# Fitting a nanobody to a DUF4258 protein

How do you grip a surface where charged side chains sit right beside greasy ones? This site mixes arginines, lysines and carboxylates with aromatic and aliphatic patches, and a binder has to cover the patches without leaving buried charges unpaired.

Our target is a DUF4258 domain-containing protein from a Spirochaetia bacterium, possibly just one domain of it: MHGYILSNHCKEMLVERNIKGNWVEETVTDPQKKENQEDDTVHYFKRISEYENRVLHVVVNSYKSPKIIVTAFFDRKAGRSL

Our starting nanobody is: QVQLQESGGGLVQAGSSLRLACAATGSTSGIDIMGWYRQAPGKQRGMVAIITRYLYPLYADSVKGRFTISRDNAKNTVYLQMNSLKPEDTATYYCHAFAPGDEDTGEGPASYWGQGTQVTVSS

The two are predicted to dock like this:
């Protein structure tokens, strides 16, 4: 993932949640929505056509370079507004 | 709802150590990330350290090597061991927790913040 690091612990979380790595990559590199937060994170959102068009929400800590992906999950609330 | 309660702050001399604790209560099973942020007067709140539920830590460069974050998932408590304290570490320290919510119930993501604990480091 160019410019981003997926920690081994985050990889374990993705497996547990059945989230494909390419979905995370697409979401951070070509998001439909991007929000900066006061907690030094950037939140990325993208509908995943291969998974019923559900919204993947990826949280990236942007304090460092390369940036670190800290969590990802499908966000039903964002799906109602995206 | 999640409530966060910080403890362990105080006034210490430079070079000293402090240990902060933050206990989460309420609907805590969904918390992914816990951590510590700090804010000095006239400055923006900034990350100090965060830790995932898989115990992966991330530190601000200014504290790396001096501070250690740890987490007890069974107690829903995060700790910050602060060693070799400097006057520049003086700030209000806030506990933070992030929960993605529950896809099955439609619960959305939420951030929770503690009320803050003061750390003052005198020269």

Numbering runs sequentially along each chain, without an antibody scheme. Every structure and binding outcome here is a prediction, with no affinity experiment behind it. We compare each candidate with the baseline, the best design so far.

## 1. Position 100

Changing P to K at position 100, in CDR3, greatly raises predicted affinity. Proline packs against target F73, and lysine keeps that contact while also reaching target R17. Binder D32 settles against target T71, although binder R53 loses its salt bridge to target E16.

Lysine beside arginine is hardly an attraction, so the benefit may come from its long hydrocarbon stem or a freer backbone. K100 enters the baseline.

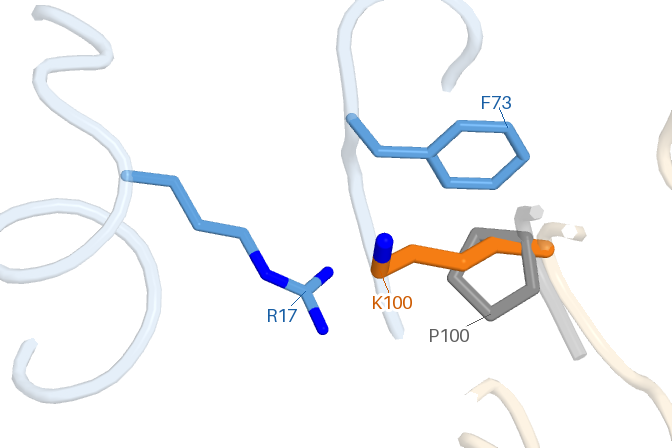
P to K at position 100 near target R17 and F73, with the old side chain gray, the new one orange and target residues blue. Each close-up shows one of several predicted models, with close polar atoms joined by dashes; a bond that most other predictions lack is treated as absent in the text.

## 2. Position 104

With D to Y at position 104, the modelled interface binds far worse. This CDR3 aspartate has no lasting contact, and tyrosine only grazes target R76. The pose shifts, separating binder Y37 from target D39 and binder I33 from target T71. The ring apparently offers too little in return, and we keep the baseline.

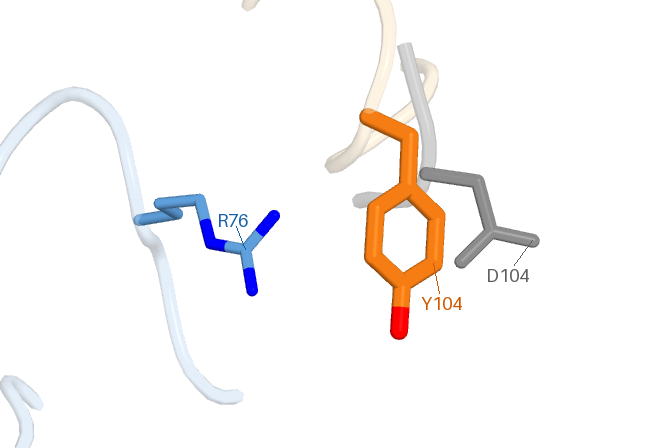
D to Y at position 104, with target R76.

## 3. Position 106

Next is G to D at position 106, in CDR3, and this binder is predicted to bind far more weakly. Glycine has no stable contact, whereas aspartate forms a salt bridge with target R80. However, binder D61 loses its bridge to target K64, and packing on target T71 and D39 is reduced. Here the new ion pair seems not to cover those losses, so we leave it.

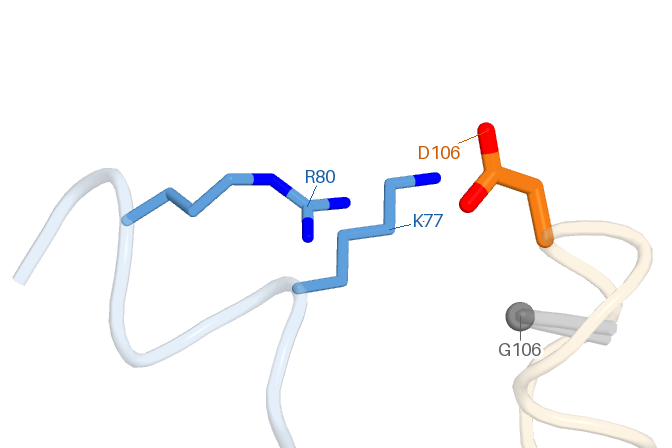
G to D at position 106 near target K77 and R80, with the old binder laid onto the new pose.

## 4. Positions 32 and 58

With D to E at position 32 and L to I at position 58, predicted binding appears enhanced. In CDR1, glutamate preserves the salt bridge to target R17 and the hydrogen bond and packing with target T71. In CDR2, isoleucine stays against target N61 and I68 but lets go of target K64.

These contacts don't explain the gain, and we can't divide the credit. Both mutations go forward.

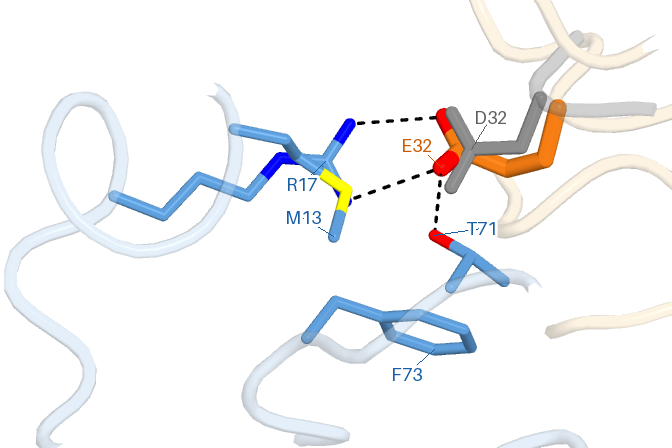
D to E at position 32, with target M13, R17, T71 and F73.

## 5. Positions 32, 59, 96 and 109

Introducing E to N at position 32, Y to D at 59, H to S at 96 and P to Y at 109 sharply lowers predicted affinity. No reliable pose emerges. In the baseline, E32 pairs with target R17, the Y59 backbone bonds to target K64, H96 bonds to target D39, and P109 rests on target H57, F73 and D75. This candidate can't tell us which change is responsible, and we keep none.

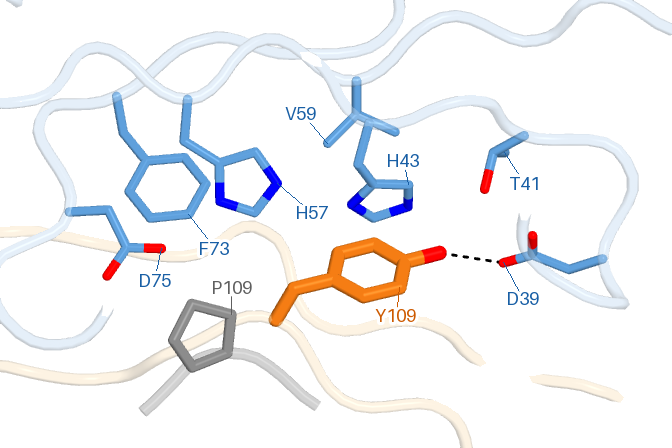
P to Y at position 109, with target residues including H57, F73 and D75.

## 6. Positions 53, 54, 98 and 100

For R to F at position 53, Y to E at 54, F to T at 98 and K to E at 100, the computed interface binds far worse. Its placement is too uncertain to read contacts from. The set removes a positive charge near target R17, but also the tyrosine on target H9 and M13, the phenylalanine on target H43, V59 and F73, and the lysine on target F73. Lost packing is a plausible cause, and the baseline stands.

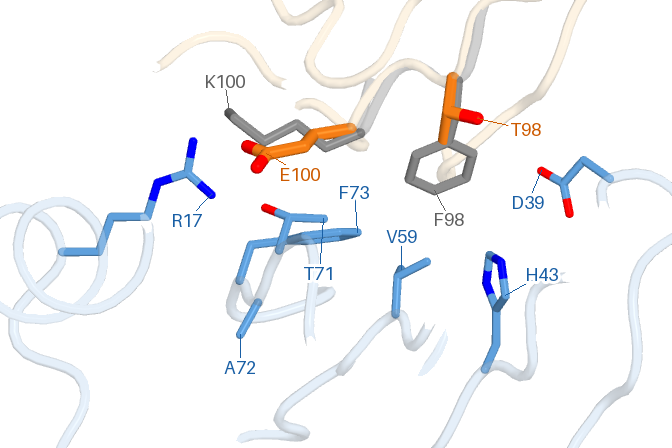
K to E at position 100 and F to T at 98 near target R17, H43, V59 and F73, with the variant laid onto the earlier pose.

## 7. Position 58

We try I to E at position 58, and the binder is expected to bind about as strongly as the baseline. Isoleucine's packing on target N61 and I68 gives way to glancing contact with target K64 and I68. Meanwhile, binder E32 and T52 gain hydrogen bonds to target H9, which may compensate. The position looks tolerant, but I58 stays.

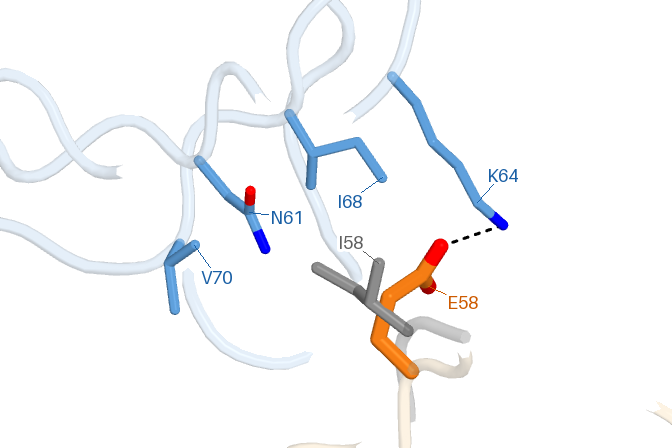
I to E at position 58, with target N61, K64, I68 and V70.

## 8. Positions 54, 58, 98 and 108

With Y to M at position 54, I to T at 58, F to L at 98 and G to A at 108, modelled binding appears greatly diminished. Methionine still covers target H9 and M13 but loses tyrosine's hydrogen bond to target E16. Threonine holds no lasting contact, and leucine keeps target H43 and V59 but misses F73. Alanine packs more closely on target K77, apparently too little compensation. We discard the set.

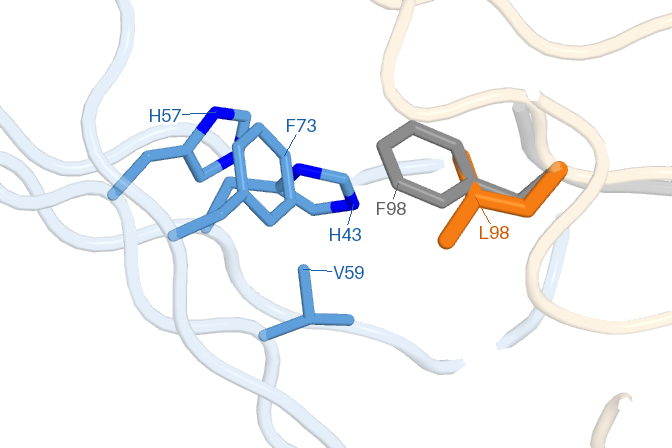
F to L at position 98, with target H43, H57, V59 and F73.

## 9. Position 56

Changing Y to L at position 56 leaves predicted affinity about the same. Both side chains lie against target S7, suggesting that this CDR2 position needs neither the ring nor its hydroxyl. The baseline keeps tyrosine.

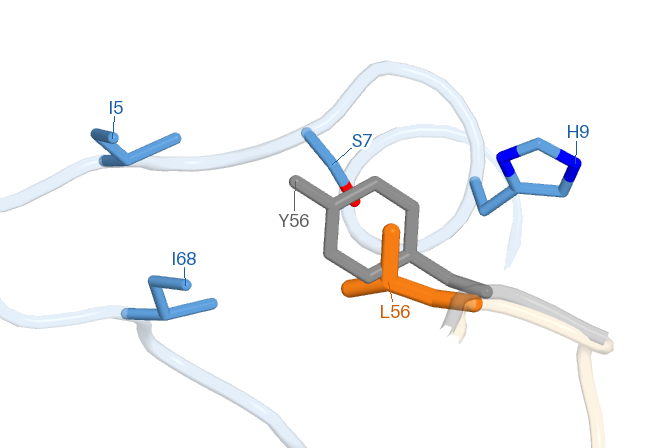
Y to L at position 56, with target I5, S7, H9 and I68.

## 10. Positions 32 and 50

With E to L at position 32 and I to H at 50, the interface is predicted to bind far worse. No dependable arrangement is found. Leucine can't reproduce glutamate's polar bonds to target R17 and T71, and histidine puts a polar ring where isoleucine packs on target N61. Either could matter, and neither is kept.

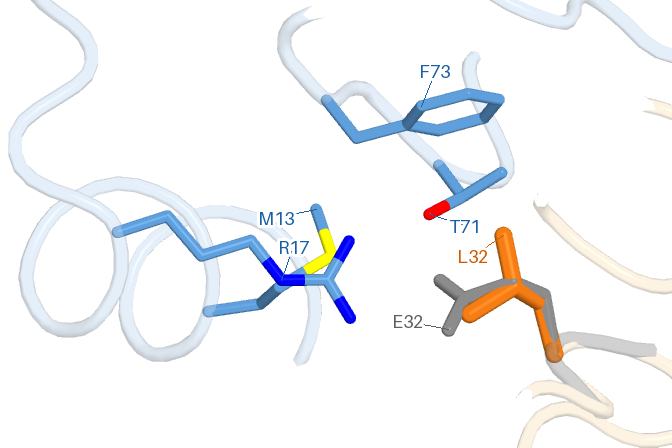
E to L at position 32 near target M13, R17, T71 and F73, with the variant laid onto the earlier pose.

## 11. Positions 98 and 103

Now take F to H at position 98 with E to N at 103, a binder computed to bind far more weakly. Histidine retains target H43 but loses V59 and F73. Asparagine still touches target R76, without glutamate's salt bridge. CDR3 thus gives up both hydrophobic contact and a charge pair, and we stay with the baseline.

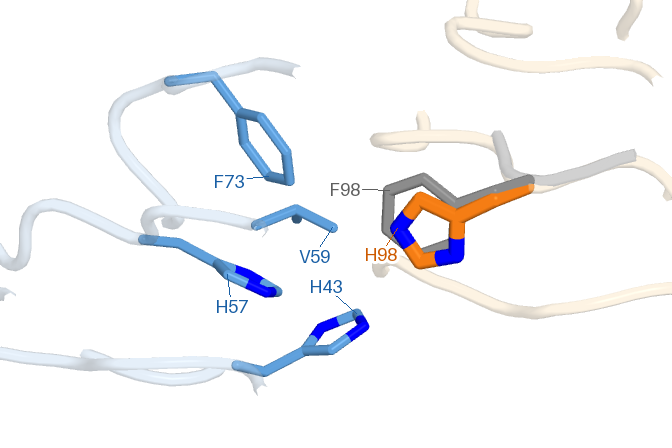
F to H at position 98, with target H43, H57, V59 and F73.

## 12. Position 56

With Y to T at position 56, predicted binding appears diminished. Threonine only brushes target S7 and H9, and binder E103 loses its bridge to target R76. Since leucine is tolerated here, threonine may be too short or too polar. We don't adopt it.

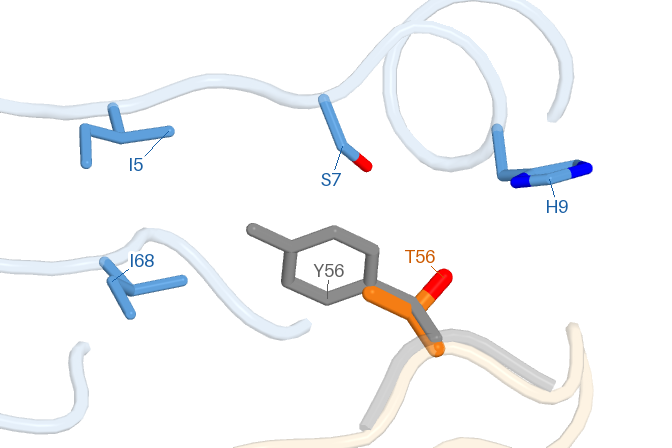
Y to T at position 56, with target I5, S7, H9 and I68.

## 13. Position 32

Introducing E to N at position 32 alone greatly lowers expected affinity. The complex has no trustworthy pose. Asparagine resembles the original aspartate in size and can hydrogen bond, but offers target R17 no charge. That points to the carboxylate, and this mutation could by itself account for candidate 5. E32 stays.

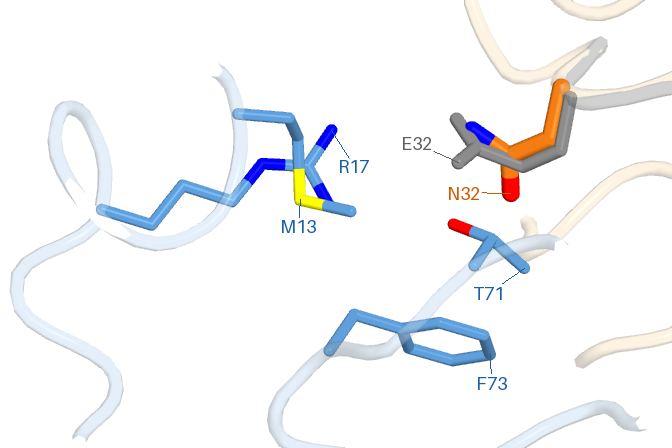
E to N at position 32, with target M13, R17, T71 and F73.

## 14. Position 32

For E to M at position 32, the modelled interface binds far worse. Methionine still packs on target T71, but the hydrogen bond there and the bridge to target R17 are gone. Binder R45 also loses its bridge to target E38. Similar length apparently can't substitute for charge, so we keep glutamate.

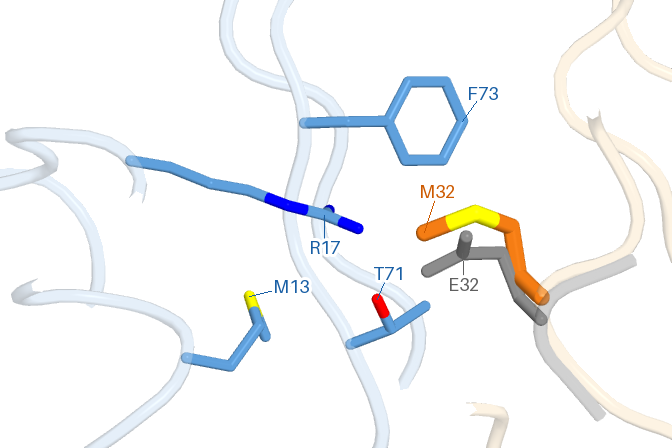
E to M at position 32, with target M13, R17, T71 and F73.

## 15. Positions 56 and 109

We combine Y to T at position 56 with P to M at 109, and the binder is predicted to bind far more weakly. Threonine again skims target S7 and H9. Methionine keeps target F73 and D75 but loses H57. The drop exceeds threonine's alone, suggesting that proline's compact, rigid ring helps seat CDR3. Neither mutation goes forward.

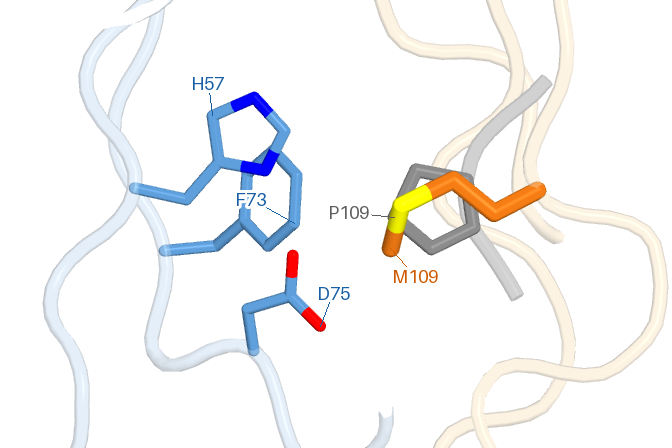
P to M at position 109, with target H57, F73 and D75.

## 16. Positions 98 and 109

With F to Y at position 98 and P to I at 109, computed binding appears greatly diminished. The binder can't be placed with confidence. Both original residues touch target F73, so an added hydroxyl or a branched side chain might disrupt that shared patch. We can't separate them, and the baseline holds.

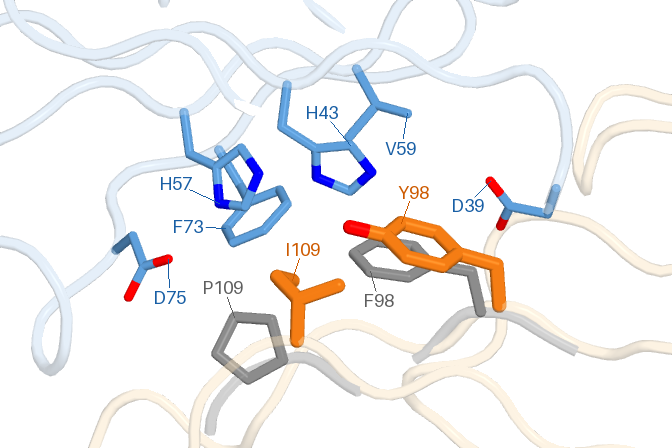
F to Y at position 98 and P to I at 109, with target residues including H43, H57, V59 and F73.

## 17. Position 100

Changing K to Y at position 100 sharply lowers predicted affinity. Both residues pack on target F73, so the contacts leave this unexplained. Lysine outperforms both proline and tyrosine, perhaps through its flexibility or charge, and it stays.

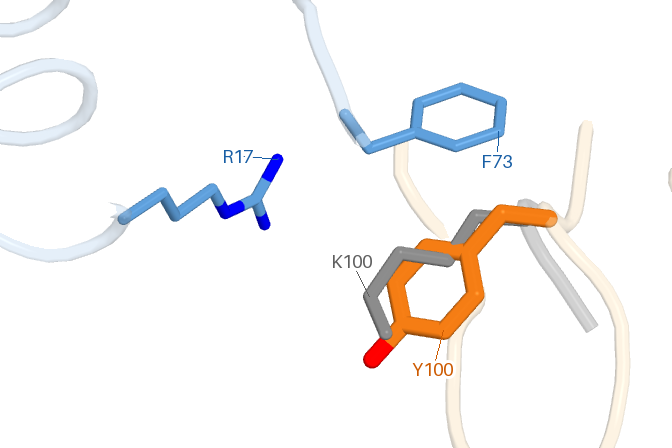
K to Y at position 100, with target R17 and F73.

## 18. Positions 53, 56, 99 and 106

For R to S at position 53, Y to L at 56, A to D at 99 and G to D at 106, the modelled interface binds better. Serine removes a positive charge beside target R17. Leucine packs on target H9 as well as S7, position 99 still has no stable contact, and D106 bridges to target R80. Binder Y54 gains packing on target C10 and a hydrogen bond to the backbone of target V70.

Notice that in earlier baselines, L56 alone is neutral and D106 alone is strongly unfavorable. Relieving repulsion may help, but no candidate isolates that effect. All four mutations go forward.

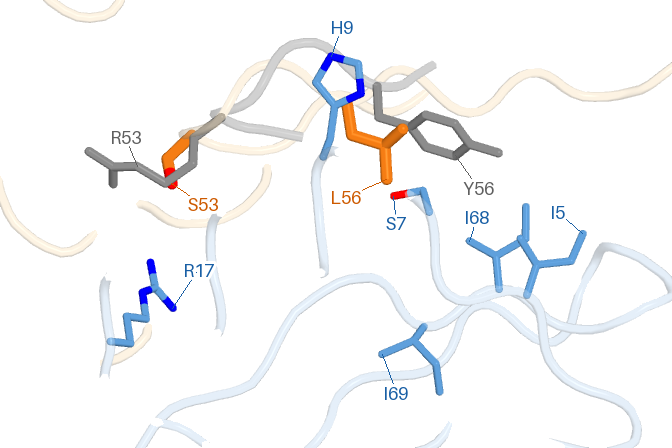
Y to L at position 56 and R to S at 53, with target residues including S7, H9 and R17.

## What this target wants

Candidate 18 is the best overall, with a confidently modelled interface and far better predicted binding than the start: QVQLQESGGGLVQAGSSLRLACAATGSTSGIEIMGWYRQAPGKQRGMVAIITSYLLPIYADSVKGRFTISRDNAKNTVYLQMNSLKPEDTATYYCHAFDKGDEDTDEGPASYWGQGTQVTVSS

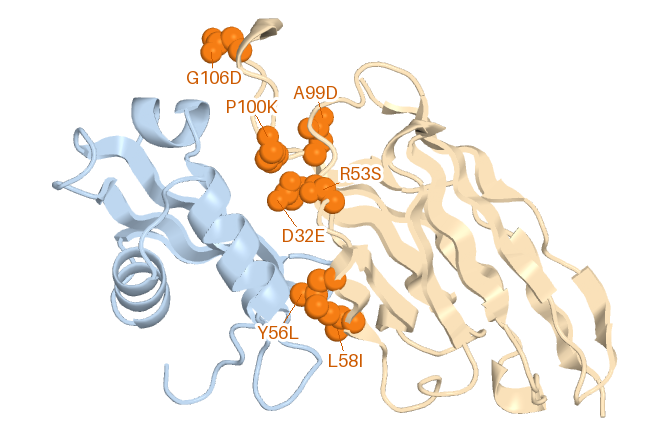
The whole final complex, with the target pale blue, the binder pale orange and side chains that differ from the start as orange spheres.

The predictions most clearly favor a carboxylate at binder position 32, facing target R17 and T71, and lysine at 100, against target F73. They also favor keeping F98 and P109 around that same target ring and Y54 on the target's H9 and M13 helix, although those residues are only changed in combinations. Binder framework residues Y37, M47 and W113 hold the target's D39 and D40 region throughout the starting and final models.

Position 56 suits a sizeable hydrophobic side chain, while 58 is more forgiving. A small neutral residue at 53 and aspartates at 99 and 106 are supported only as part of their set.

The models argue against neutralizing position 32, putting threonine at 56 or tyrosine at 100 or 104, and assuming that a new salt bridge helps regardless of what shifts around it.